# Editing a nanobody against a Bradyrhizobium BLUF domain-containing protein

Target sequence: MFGTWLYVSISTLEENGNDEIAGIRSNEQSRNPELGLTGVLIFSGRHFAQFLEEPDAGLETMKAAIFRDQRHKGVLTLQSQSAERRRYGRWALAYSGRASFIDRVLSEALRDHDGRKLLSYMDHFVADIR

Starting nanobody (VHH): QVQLVESGGGLVQVGGSLRLSCVVSGSNFSTEVVGWYRQAPGKRREMVADIFGDGTTNYAGSVKGRFTISRDNAKKTSYLQMNNVKPEDTGVYYCRLLTLFGYWGQGTQVTVSS

Numbering is sequential along each chain, with no antibody scheme applied. The site combines target helices carrying I21, I24 and T61 to R68, strand residues L41, F48 and Q50, and the polar loop from D69 to H72. The binder's CDR3 loop meets the largely hydrophobic middle, flanked by CDR1, CDR2 and the framework.

All structures and binding changes here are computed by a model, not measured. Each candidate is compared with the parent sequence, the best design so far.

## CDR3 and CDR2 along the target's T61 to R71 stretch

Candidate 1. Is T99I a help, a hindrance, or neither for binding?

Prediction: A hindrance. In the binder's CDR3, T99 only grazes target M62, I66, D69 and R71. With isoleucine, the binder cannot be placed reliably, which suggests that extra hydrophobic bulk suits this partly charged spot poorly.

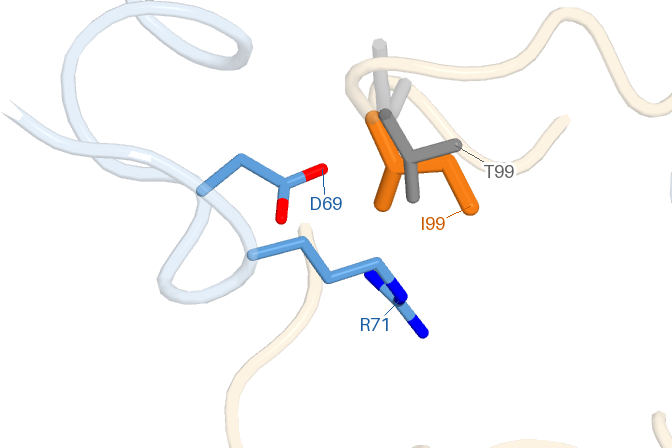
T99I beside target D69 and R71, with the old side chain gray, the new one orange and target residues blue. In every panel, a dashed line is a polar contact in that particular model; the discussion ignores those that don't recur across predictions.

Candidate 2. Which label fits D54H: beneficial, detrimental, or neutral?

Prediction: Detrimental. D54, in CDR2, sits just within reach of target R68, and the histidine version has no dependable pose. Removing a negative charge near an arginine may explain the loss.

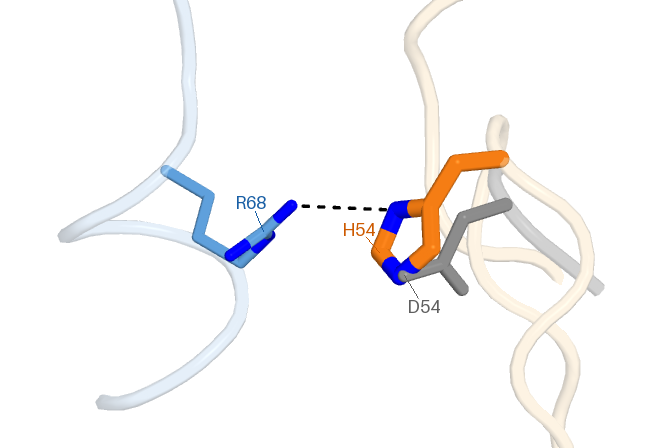
D54H beside target R68.

Candidate 3. Does L98D weaken the interaction with the target?

Prediction: Yes, it weakens it greatly. L98 of CDR3 rests against target T61, M62 and A65, whereas aspartate leaves the binder's placement uncertain. Burying a carboxylate against this mostly nonpolar helix face is probably costly.

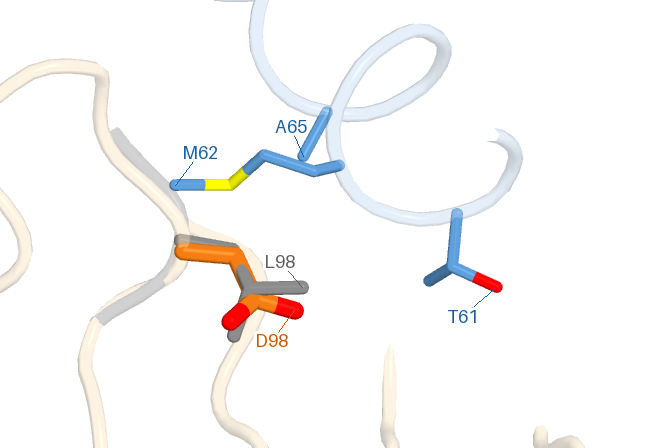
L98D laid onto the parent sequence's pose, with target T61, M62 and A65.

Candidate 4. Is the effect of T99D on affinity enhancing, neutral, or detrimental?

Prediction: Detrimental. Threonine's light contacts give way to a complex too uncertain to interpret. Target R71 might attract an aspartate, but target D69 is also close, so a neutral side chain may fit better.

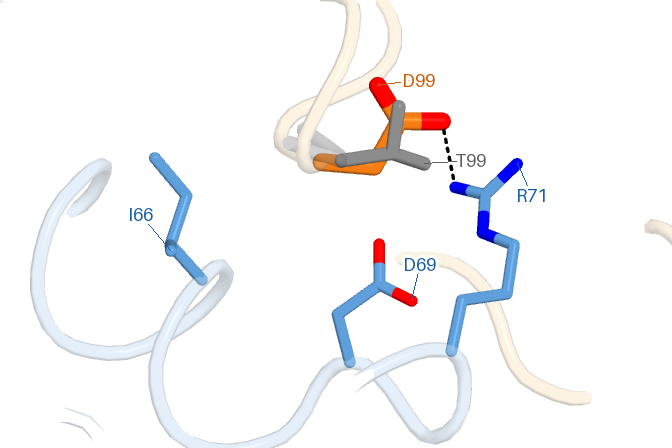
T99D with target I66, D69 and R71.

## The CDR3 tip and neighbouring CDR1

Candidate 5. Can L100M be regarded as beneficial for engaging the target?

Prediction: No, it is inconsequential. Binder L100 nestles against target L41, F48, I66, D69 and H72, with backbone hydrogen bonds to Q50 and D69. Methionine gives up the L41 contact and the D69 bond. Elsewhere, binder V2 and Y103 reach target N27, while binder F52 leaves target A64. These changes may offset each other, and the parent sequence keeps leucine.

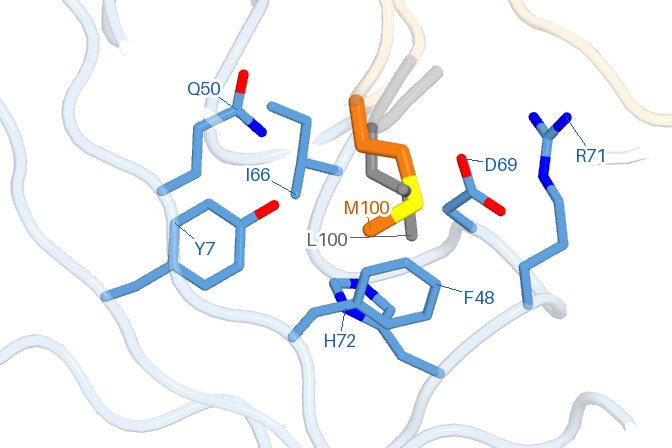
L100M among target Y7, F48, Q50, I66, D69, R71 and H72.

Candidate 6. What is your verdict on T31R with F101E: a help, a hindrance, or neither?

Prediction: A hindrance. T31 in CDR1 merely brushes target Q70, while F101 in CDR3 lies against target I21, I24, L41, F48 and R71. The edited binder has no trustworthy pose. Placing a charge in that hydrophobic patch is a plausible cause, but the two edits cannot be separated.

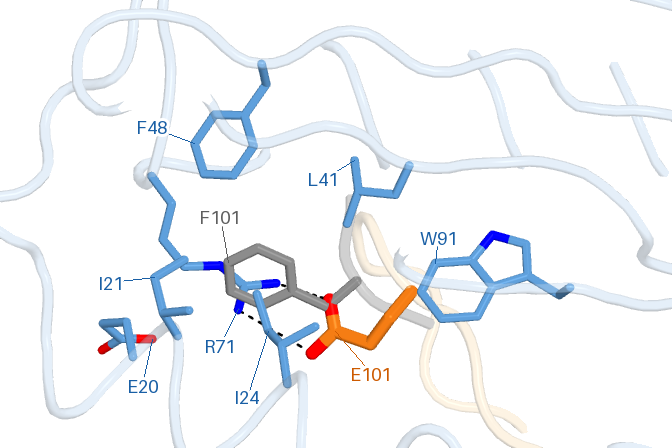
F101E among target E20, I21, I24, L41, F48, R71 and W91.

Candidate 7. Would you label E32Q beneficial, detrimental, or neutral?

Prediction: Detrimental. E32 in CDR1 forms a salt bridge with target R71. Glutamine has a similar shape but no charge, and the model no longer settles on a pose, so the charge pairing appears to matter.

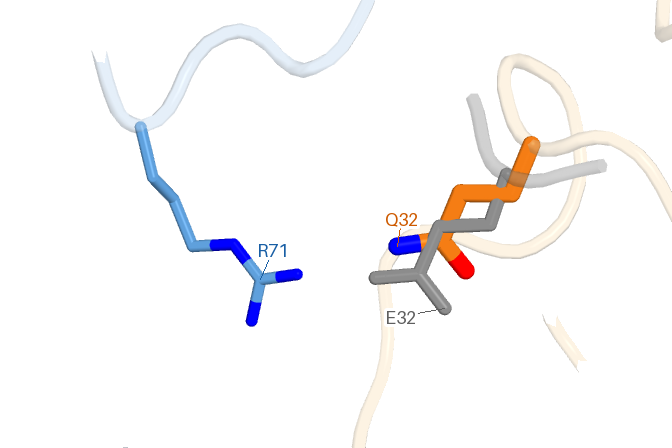
E32Q beside target R71.

Candidate 8. Does T99P weaken the interaction?

Prediction: Yes, it weakens it. Binder T99 touches the target only lightly, yet proline leaves the docking in doubt. It removes the hydroxyl and the backbone NH and restricts the loop's shape, any of which could disturb CDR3.

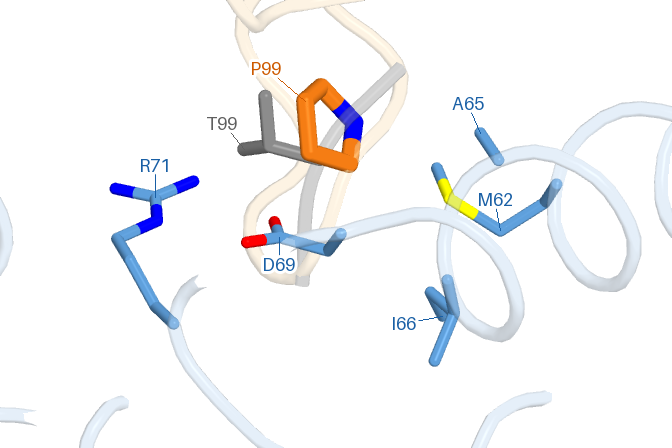
T99P with target M62, A65, I66, D69 and R71.

Candidate 9. How would you classify L100I for affinity: enhancing, neutral, or detrimental?

Prediction: Enhancing. Isoleucine retains the packing against target L41, F48, D69 and H72 and the backbone bonds to Q50 and D69, while trading target I66 for R71. Branching nearer the backbone may fit this pocket better. L100I enters the parent sequence.

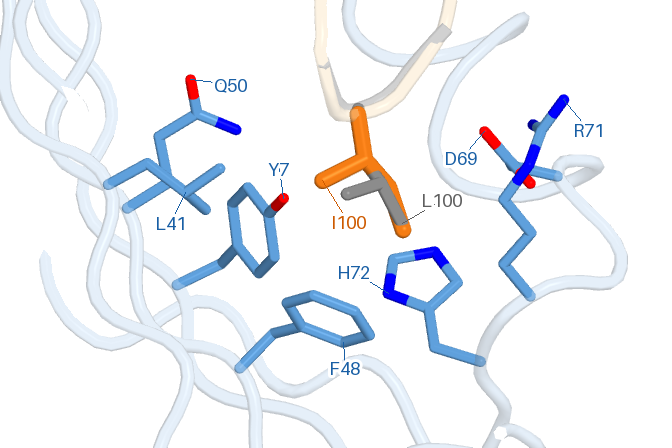
L100I among target Y7, L41, F48, Q50, D69, R71 and H72.

Candidate 10. Can L98M with T99S be regarded as beneficial?

Prediction: Yes, the pair is beneficial. Binder M98 holds on to target T61 and M62 but loses A65, and S99 makes the same faint contacts as threonine. Binder D54 gains a salt bridge with target R68, and binder Y103 a hydrogen bond to the backbone of target E20. The binder may settle differently, though neither edit can take the credit alone. Both are carried forward.

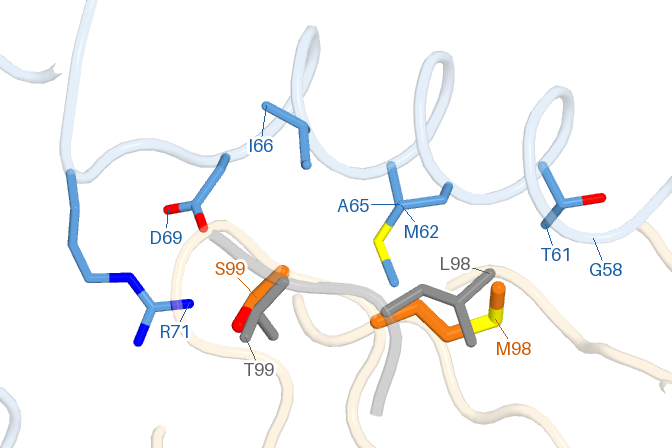
L98M and T99S with target G58, T61, M62, A65, I66, D69 and R71.

Candidate 11. Is S99I a help, a hindrance, or neither?

Prediction: A major hindrance. Isoleucine presses against target D69, which serine only skims. The closer contact may crowd the loop or shield the carboxylate from water. As with candidate 1, position 99 seems to prefer a small polar residue.

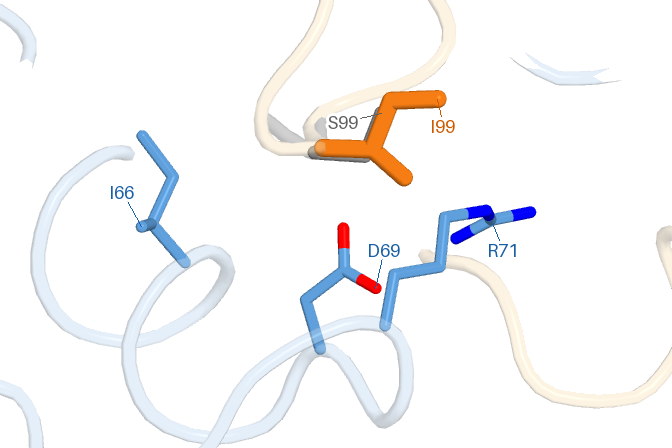
S99I with target I66, D69 and R71.

Candidate 12. Which label suits F101G: beneficial, detrimental, or neutral?

Prediction: Detrimental. The binder's ring covers target E20, I21, I24, L41, F48 and R71, a patch that glycine hardly reaches. Target R71 gains a hydrogen bond with binder S99 but loses its salt bridge with binder E32 and its packing with I100. Binder Y103 also loses its bond to target E20. The ring probably both fills the patch and steadies its neighbours.

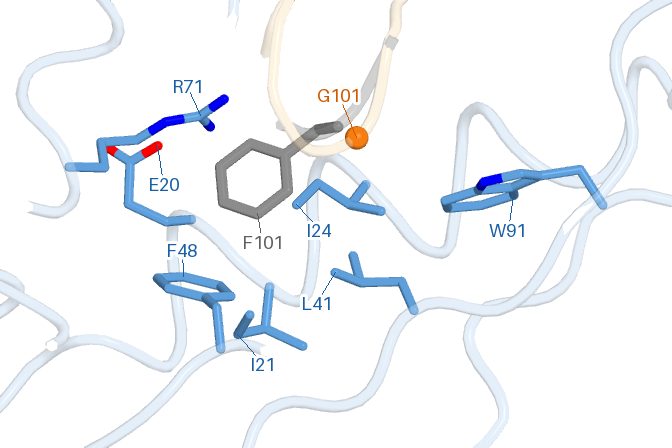
F101G among target E20, I21, I24, L41, F48, R71 and W91.

## From the CDR2 face across to the end of CDR3

Candidate 13. Does D50N weaken the interaction?

Prediction: No, the interaction tightens. D50 in CDR2 packs against target T61 and hydrogen bonds to it, while asparagine makes only glancing contact. The contacts do not explain the gain, though a neutral amide may be easier to bury than a charge. D50N joins the parent sequence.

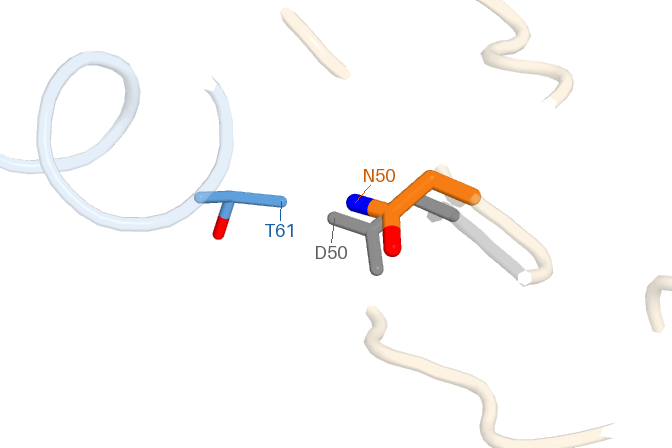
D50N beside target T61.

Candidate 14. Is F52W with I100L enhancing, neutral, or detrimental for affinity?

Prediction: Detrimental. In CDR2, tryptophan keeps phenylalanine's contacts with target A64, A65 and R68 but loses T61, while leucine at 100 regains target I66. Binder D54 loses its salt bridge with target R68, and binder W104 its packing against target Q29 and S30. Candidate 9 suggests that leucine contributes to the decline, but tryptophan's own effect is unknown.

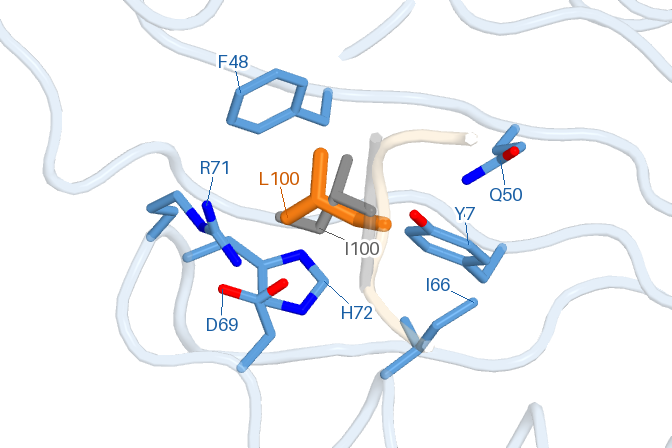
I100L among target Y7, F48, Q50, I66, D69, R71 and H72.

Candidate 15. Can Y103E be regarded as beneficial for engaging the target?

Prediction: No, it is detrimental. At this CDR3 position, glutamate keeps target I24 and forms a salt bridge with target R71, which also gains a hydrogen bond with binder S99. However, tyrosine's contact with target G23 and its bond to the E20 backbone disappear. Binder F101 also loses target E20, and binder W104 loses target S30. The new charge pair apparently cannot repay these losses.

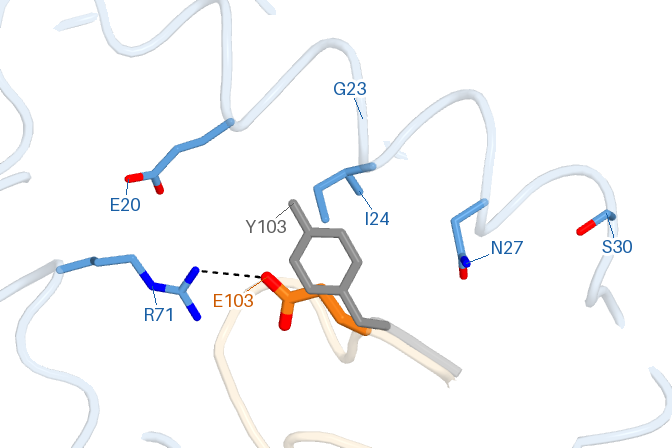
Y103E among target E20, G23, I24, N27, S30 and R71.

## The whole interface

The best design carries D50N, L98M, T99S and L100I. It is predicted to bind far better than the starting nanobody, with a confidently modelled interface.

Final sequence: QVQLVESGGGLVQVGGSLRLSCVVSGSNFSTEVVGWYRQAPGKRREMVANIFGDGTTNYAGSVKGRFTISRDNAKKTSYLQMNNVKPEDTGVYYCRLMSIFGYWGQGTQVTVSS

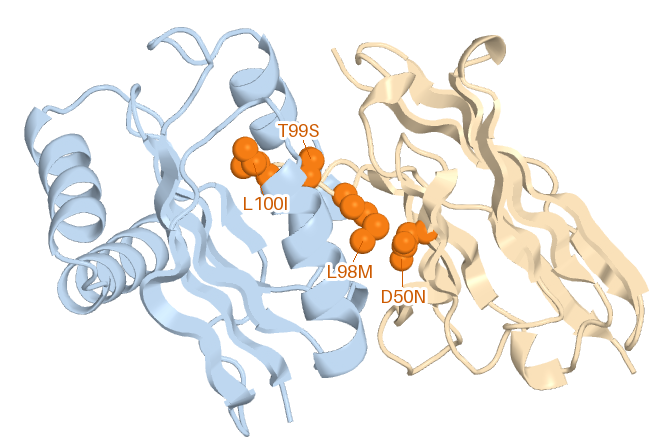
The final complex, with the target pale blue, the binder pale orange and side chains that differ from the start as orange spheres.

The predictions favor a hydrophobic CDR3 core in the binder: isoleucine at 100 and phenylalanine at 101 against target L41 and F48, with tyrosine at 103 along the helix carrying target I24. Binder position 98 suits a nonpolar side chain and 99 a small, neutral, polar one, with methionine and serine the best pairing tried.

Around that core, they favor glutamate at binder 32 facing target R71, aspartate at binder 54 facing target R68, and neutral asparagine at binder 50. Binder F52 and W104 supply further packing, although neither is tested alone.

The predictions argue against aspartate at 98, against bulk, negative charge or proline at 99, against neutralizing 32 or 54, and against removing the rings at 101 and 103, even when a new salt bridge is on offer.